# Side-chain changes in a minibinder against an anti-anti-sigma factor

Target, an anti-anti-sigma factor from Gammaproteobacteria: MIELHRNGQRLAIAGELTIYHAAEVHAALVPLYAETELDIDLSGVSEFDTSGVQVLLLAKREMAQAGHALRLSGHSQAVLDVFALLELGGLFGDPQLLPAGGAPA

Starting binder, 80 residues: MSEEERRELFRRAKEEFAKEVREFLKKLLETNDVGELEREAEKAAKKLEEIYKEYAKIDPKAAGALVAKFPPPYLFVLAQ

Co-folded model of the target and the binder:
Amino acid sequence: MIELHRNGQRLAIAGELTIYHAAEVHAALVPLYAETELDIDLSGVSEFDTSGVQVLLLAKREMAQAGHALRLSGHSQAVLDVFALLELGGLFGDPQLLPAGGAPA
Amino acid sequence: MSEEERRELFRRAKEEFAKEVREFLKKLLETNDVGELEREAEKAAKKLEEIYKEYAKIDPKAAGALVAKFPPPYLFVLAQ
Repeated sequence: MIELHRNGQRLAIAGELTIYHAAEVHAALVPLYAETELDIDLSGVSEFDTSGVQVLLLAKREMAQAGHALRLSGHSQAVLDVFALLELGGLFGDPQLLPAGGAPA
Repeated sequence: MSEEERRELFRRAKEEFAKEVREFLKKLLETNDVGELEREAEKAAKKLEEIYKEYAKIDPKAAGALVAKFPPPYLFVLAQ
């Protein structure tokens, strides 16, 4: 199950951003590359895999090539676990705070 | 095999998987050449398959769970 909720230049993704839904999410994101700024809220992502990573990374690349800004925020624990496993913080460039001794945001 | 040995082997398998996936993701950022990305995707998928096969001999359920996090060549098409 995957749900996408857009409000202006913000898009909330809720549910399983995985191989089973990646193509659907990609198709929904492509028209949004035209936005000069887009903020994707990942707080509702309950499951995440490298298919989701590829969808988000491609979106980052395409919007950057257009001179547009794509920002990821609200990384759920499922997203943080994959980002930590693959050391993605530098590749995506968005803040994902993992304070010493505390829970990730 | 002890539980400690099993955890260490799984940790190593995860690190090898993560390394290969990360190398492909760097290529996704570095080039728009469809042919190069297709070749890199296939190379990465073959290496991941090799790692999966080796670890699956030891712990097939954990190997399957690892592959679920790193789906192979199907999604390299989305890089197009």

The site is largely helical. Helix 1 of the starting binder lies across target V53, L57, L85 and L86 and reaches target R61. A second stretch, from the end of binder helix 3 through a loop into helix 4, meets target I19, F48, D49, T50 and Q54.

All structures and outcomes here come from computation, and none is an experimental measurement. Each mutant is built on and compared with the incumbent, the best design up to that point.

## Helix 1 and the region around target T50

Against the incumbent, L25R with T31L is predicted to leave a far poorer binder. Binder L25, in helix 1, rests on target V53 and L57, while the loop residue T31 forms a backbone hydrogen bond to target R61. The mutant yields no reliable pose, so its contacts are unknown. Placing a charge against nonpolar side chains is a plausible cause, although T31L may contribute. Both changes are dropped.

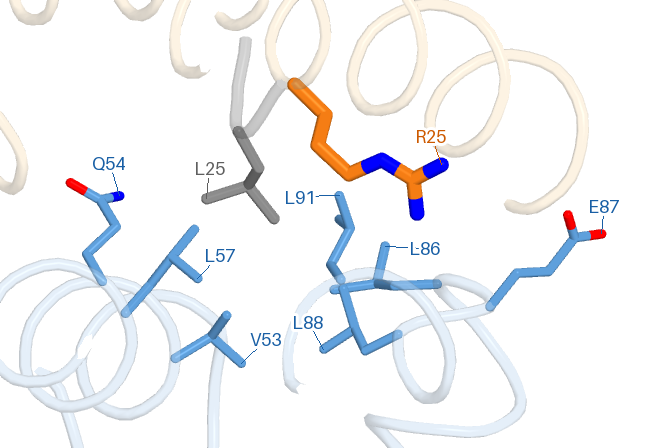
L25R, laid onto the earlier design's pose near target V53, L57 and L86, with the old side chain gray, the new one orange and target residues blue. Dashes in these pictures mark polar contacts in a single prediction; the discussion ignores those that don't recur across predictions.

For L28F with P71I, modelled binding is roughly at parity with the incumbent. In helix 1, F28 exchanges the leucine's contact with target L57 for Q54 and L58 and keeps the backbone bond to R61. In the loop, I71 retains target I19 and D49 and adds a backbone bond to T50. Binder L29 gains target R61, but R22 loses its bond to target L86 and F76 leaves target Q54. Gains and losses may cancel, and neither change is kept.

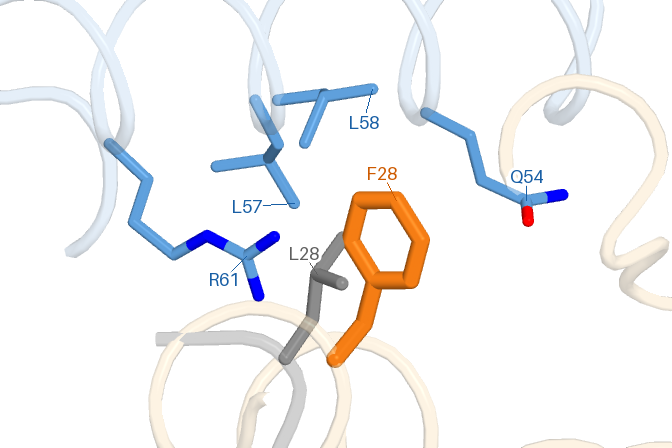
L28F with target Q54, L57, L58 and R61.

Next to the incumbent, the V21T mutant is expected to bind about equally well. Threonine, close to valine in size and branching, preserves this helix 1 position's contact with target L86 and adds T50. The hydroxyl seems tolerated without benefit, and V21 stays.

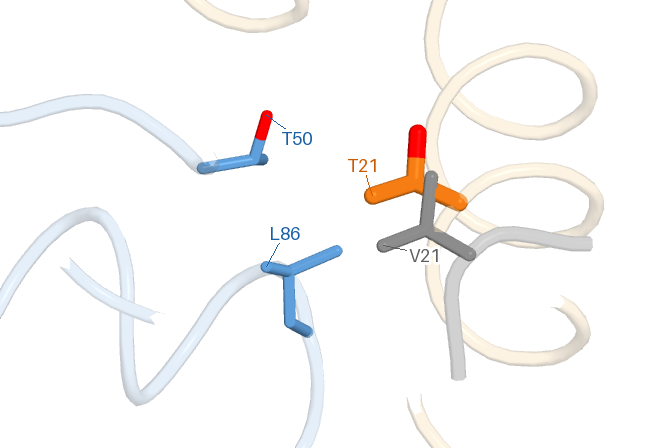
V21T with target T50 and L86.

In the model, L25F with K69L appears to boost binding. F25 keeps target V53 and L57 and extends to T50 and Q54, suggesting that the ring fills the surface more completely. In helix 3, L69 retains the backbone-to-backbone bond with target T50 but loses the lysine's other hydrogen bonds, including one to target F48. Binder V21 also gains target T50, and Y74 gains a backbone bond to target Q54. The two effects cannot be separated here, and the pair enters the incumbent.

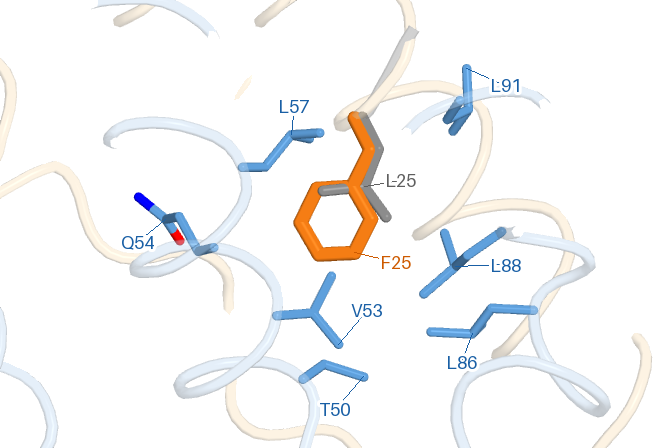
L25F with target T50, V53, Q54 and L57.

## The loop at helix 4 and the face of helix 1

Y74H with V77Q is predicted to make a better binder than the incumbent. The loop residue Y74 has a backbone bond to target Q54, and V77 in helix 4 lies against target H26 and L58. Neither replacement holds a persistent contact. Binder L69 gains target L85, while L28 loses target L58. These contacts do not explain the improvement, but both changes carry forward.

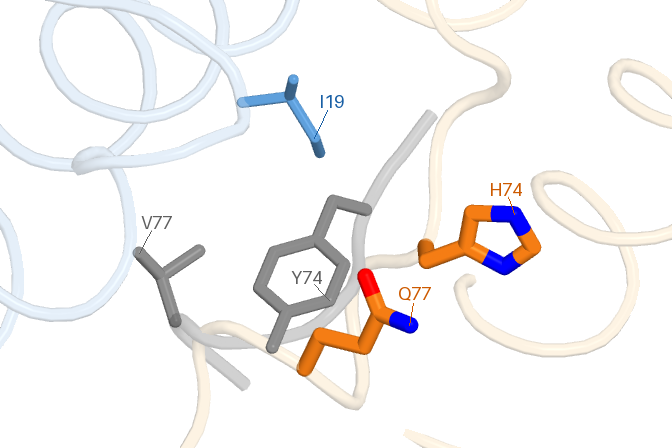
V77Q and Y74H near target I19, with the old binder laid onto the new pose.

For L29Q with Q77E, the computed result is a loss of binding relative to the incumbent. Binder L29 in helix 1 touches target L57, R61 and L91; glutamine keeps only the leucines, and E77 merely grazes target H26. Binder H74 gains a backbone bond to target Q54, and F76 gains target A22 and A23 as L78 loses A23. A polar amide between leucines could be costly, as could the new charge. The pair is discarded.

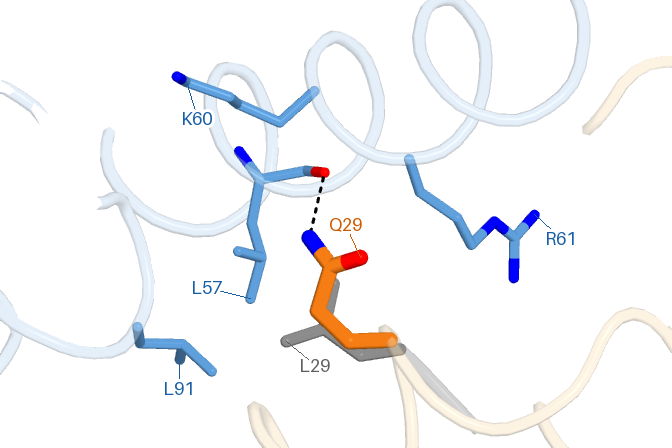
L29Q with target L57, K60, R61 and L91.

The F17M mutant is expected to bind better than the incumbent. Neither residue at this helix 1 position engages the target consistently. In helix 4, however, binder F76 gains target A22, H26 and V55, while L78 loses target A23. The effect is presumably indirect, perhaps through altered packing within the binder. M17 is retained.

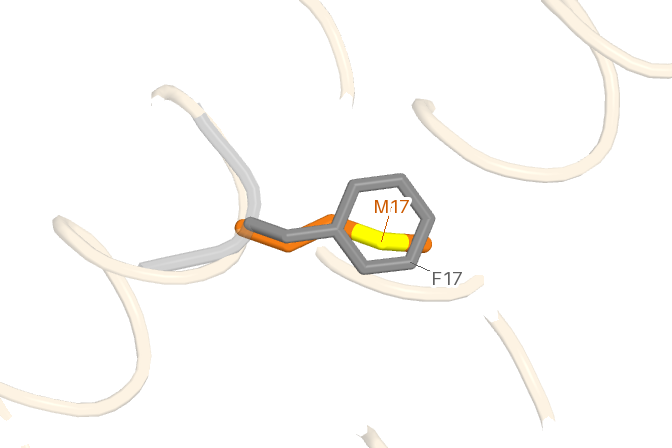
F17M, with no target residue close enough to be drawn.

R22H appears about neutral in the prediction. Binder R22, in helix 1, bonds to the backbone of target L85, touches L86 and E87, and forms a salt bridge with E87. Histidine gives up the bridge, bonds to the L86 backbone instead and touches E87 and L91. Binder A18 gains target L86, while L69 and F70 lose target L85. The salt bridge therefore seems replaceable, though R22 stays.

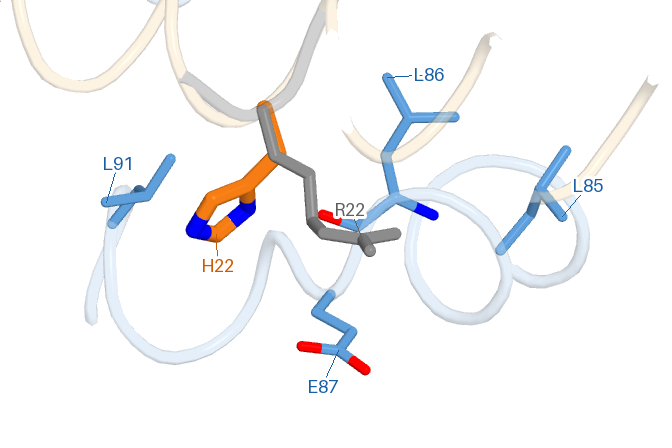
R22H with target L85, L86, E87 and L91.

Against the incumbent, L29Y with L69E is predicted to give a much poorer binder. Y29 keeps target L57 and L91 and adds K60 and R61. E69, however, loses the leucine's backbone bonds to target T50 and its contact with L85, and only brushes T50. Binder F70 also leaves target T50, and R22 loses its bond to target L85. A carboxylate close to target D49 may dislodge this segment, but the tyrosine could share responsibility. Neither is kept.

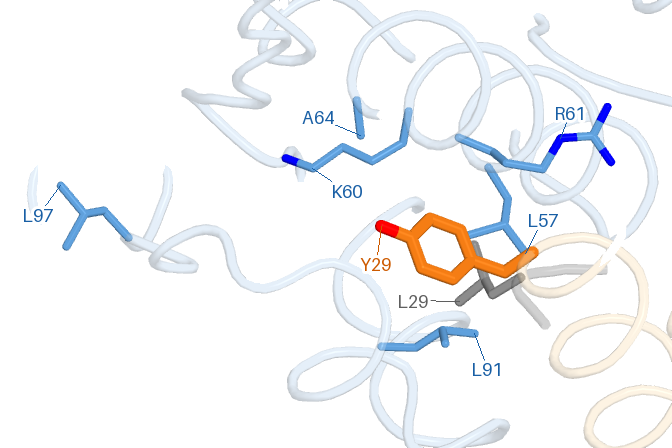
L29Y with target L57, K60, R61 and L91.

For H74L, modelled binding shows a gain over the incumbent. Where the histidine has no lasting contact, leucine settles against target I19, S51 and Q54 and forms a backbone bond to Q54. A compact nonpolar side chain apparently seats this loop better. L74 joins the incumbent.

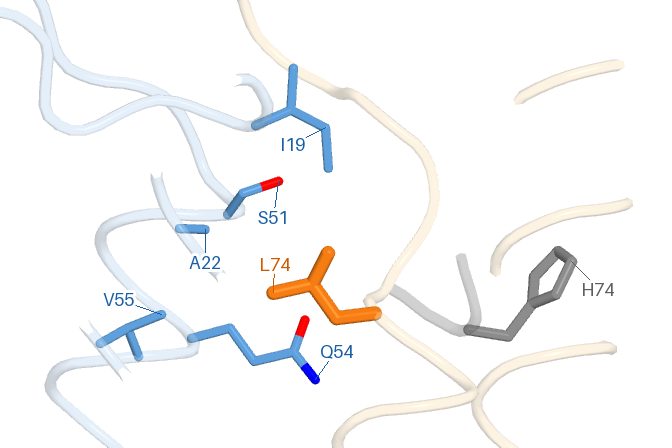
H74L with target I19, A22, S51, Q54 and V55.

Next to the incumbent, the L69M mutant is expected to bind worse. Methionine preserves the backbone-to-backbone bond with target T50 but loses the other bond to T50 and the contact with L85. Both residues are nonpolar, so leucine's branched shape probably matters. L69 stays.

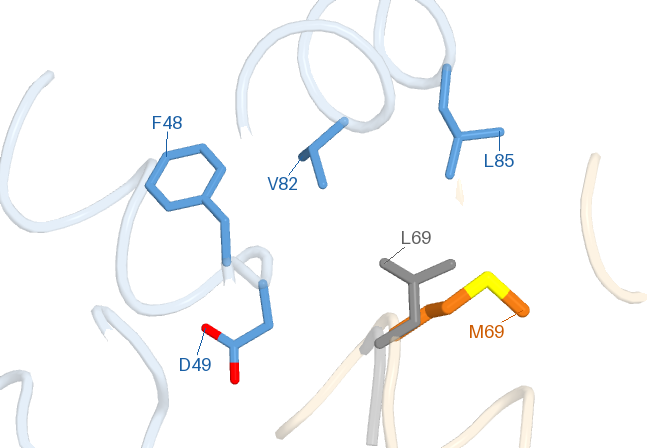
L69M with target F48, D49, V82 and L85.

## The rim near target R61 and the outer positions

In the model, F24Y with E30M appears to leave binding about the same. Both positions are in helix 1. Residue 24 only skims target Q54 with either ring, and M30 makes a marginal contact with target L97 that glutamate lacks. Binder K26 gains target L91. These peripheral contacts seem to add little, and the pair is dropped.

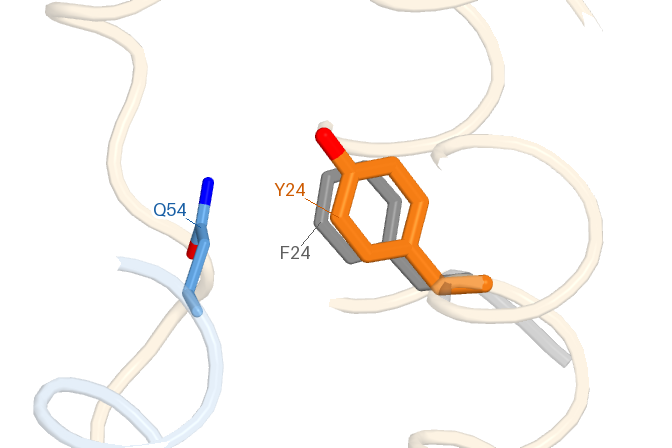
F24Y with target Q54.

E20A with N32R is predicted to improve on the incumbent. Position 20 in helix 1 makes no regular target contact before or after. In the loop, N32 hydrogen-bonds to target Q65, whereas R32 lies against Q65 and forms a salt bridge with target E62, despite the like charge of nearby R61. Binder L74 shifts from target I19 to A22, and Q77 gains a hydrogen bond to target H26. The salt bridge is a plausible contributor, although its effect is not isolated. Both changes carry forward.

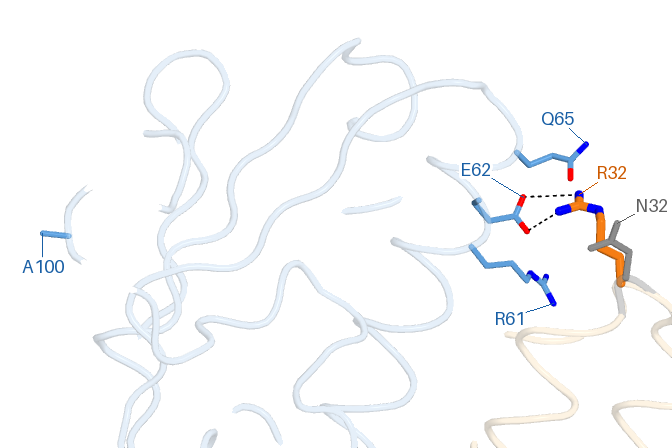
N32R with target R61, E62 and Q65.

For R12K with P60E, computed binding is about level with the incumbent. These positions, in helices 1 and 3, stay clear of the target in both designs, and binder L74 simply moves from target A22 to I19. Neither change is adopted.

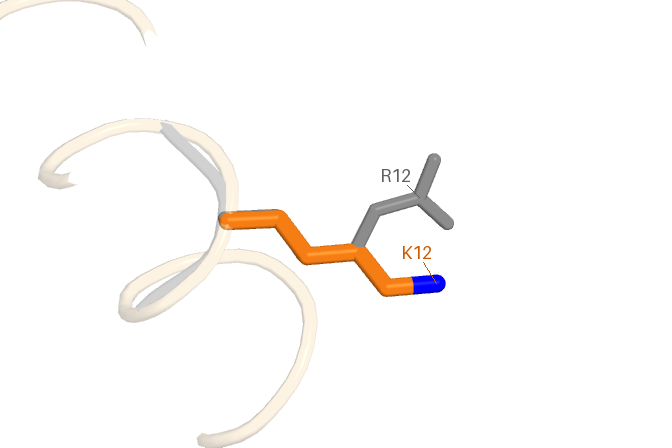
R12K, with no target residue near enough to appear.

The I58K mutant is expected to bind worse than the incumbent. Neither side chain at this helix 2 position has a sustained target contact. Even so, the hydrogen bond from binder R22 moves from target L85 to L86, L74 shifts from target A22 to I19, and Q77 loses its bond to target H26. Lysine may disturb the binder's own packing, but the contacts give no clear cause. I58 stays.

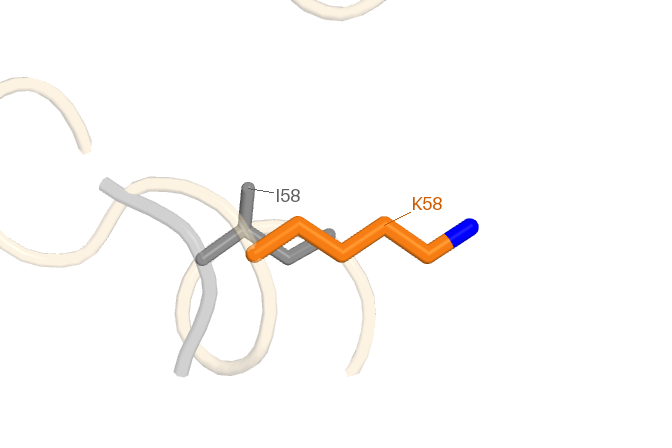
I58K, with no target residue within drawing range.

## The hydrophobic patch and its flanks

In the prediction, the reversion F25L appears to compromise binding. Binder F25 spans target T50, V53, Q54, L57 and L86, whereas leucine reaches only Q54 and L57. Binder F24 gains target Q54, but the R22 salt bridge to target E87 and the Q77 bond to target H26 disappear. This single change isolates the benefit of phenylalanine, which probably comes from its broader coverage. F25 stays.

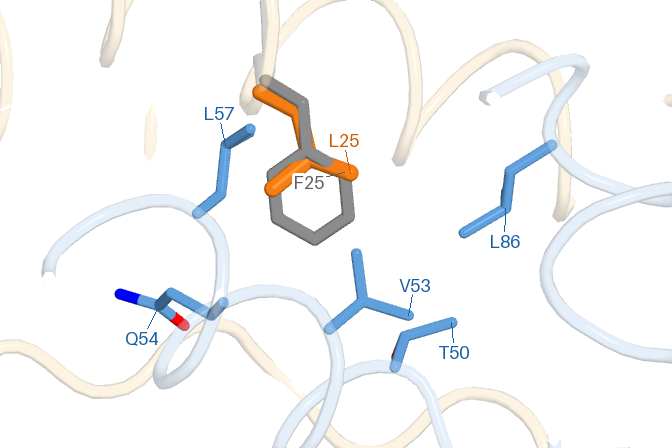
F25L with target T50, V53, Q54, L57 and L86.

Against the incumbent, K14V with R32L is predicted to leave a poorer binder. V14 in helix 1 touches target L85 as the lysine does. L32 lies against target R61 and Q65 but cannot form the salt bridge with E62. Binder F24 and L28 gain target Q54 and L58 respectively, while F25 loses target L86 and F70 loses target L85. The result fits a preference for arginine at 32, though K14V may also matter. Both changes are discarded.

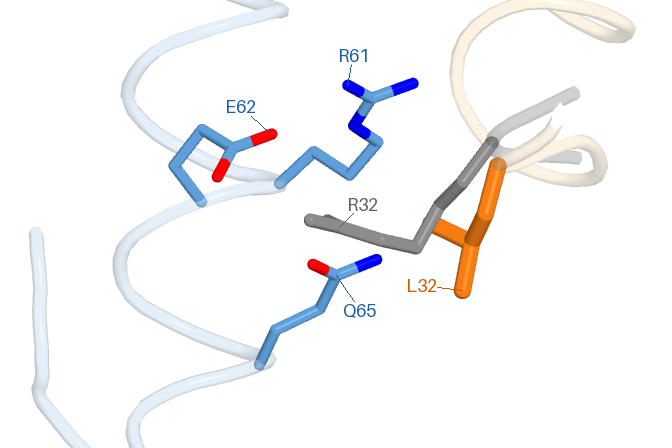
R32L with target R61, E62 and Q65.

For E23K with V67A, modelled binding is close to parity with the incumbent. Neither position, in helices 1 and 3 respectively, holds a target contact before or after. Binder L69 loses target L85 and a backbone bond to T50 without evident cost, so those losses alone may not explain the L69M result. The incumbent stands.

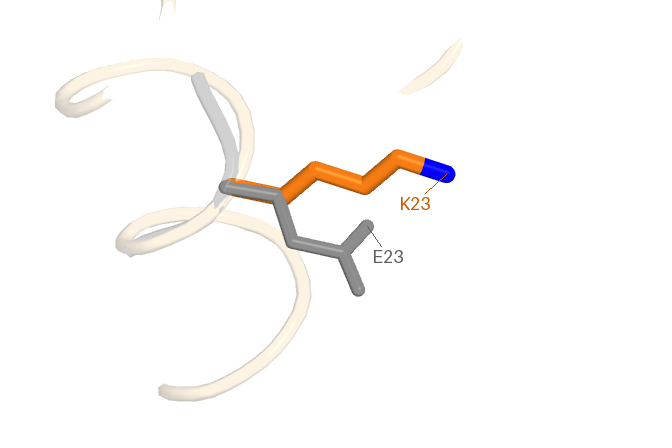
E23K, with no target residue close enough to be shown.

## What the target wants from a binder

The best design carries F17M, E20A, L25F, N32R, K69L, Y74L and V77Q. It is predicted to bind far better than the starting binder, and its modelled interface is of high confidence.

Final binder: MSEEERRELFRRAKEEMAKAVREFFKKLLETRDVGELEREAEKAAKKLEEIYKEYAKIDPKAAGALVALFPPPLLFQLAQ

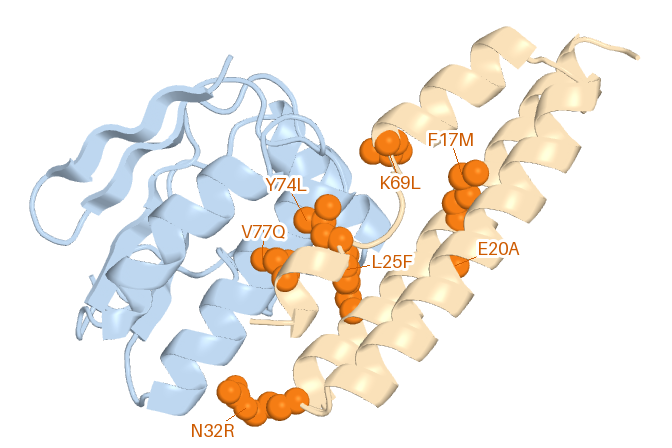
The whole final complex, with the target pale blue, the binder pale orange and side chains that differ from the start as orange spheres.

The predictions favor a large aromatic side chain at binder position 25, covering target T50, V53, Q54, L57 and L86. Around it, binder V21 meets target T50 and L86, L29 meets target L57 and L91, and K14, A18 and F70 flank target L85. Single changes favor leucine over methionine at 69, where the backbone bonds to target T50, and leucine over histidine at 74, against target A22, S51 and Q54. Methionine at 17 and isoleucine at 58 are also preferred, apparently for indirect reasons.

Polar contacts line the edges. Binder R32 pairs with target E62, and Q77 hydrogen-bonds to target H26 and Q54, although both are supported only by paired changes. Binder R22 pairs with target E87, but histidine is predicted to serve about as well. The backbones of binder L28 and T31 hold target R61, while P71 covers target I19 and D49, and F76 covers target A22, A23 and H26.

The predictions disfavor leucine at 25, methionine at 69 and lysine at 58. The largest predicted losses come from mutants with arginine at 25 or glutamate at 69, each alongside another change, so both are best avoided. Paired changes also argue, less firmly, against glutamine or tyrosine at 29, glutamate at 77 and leucine at 32.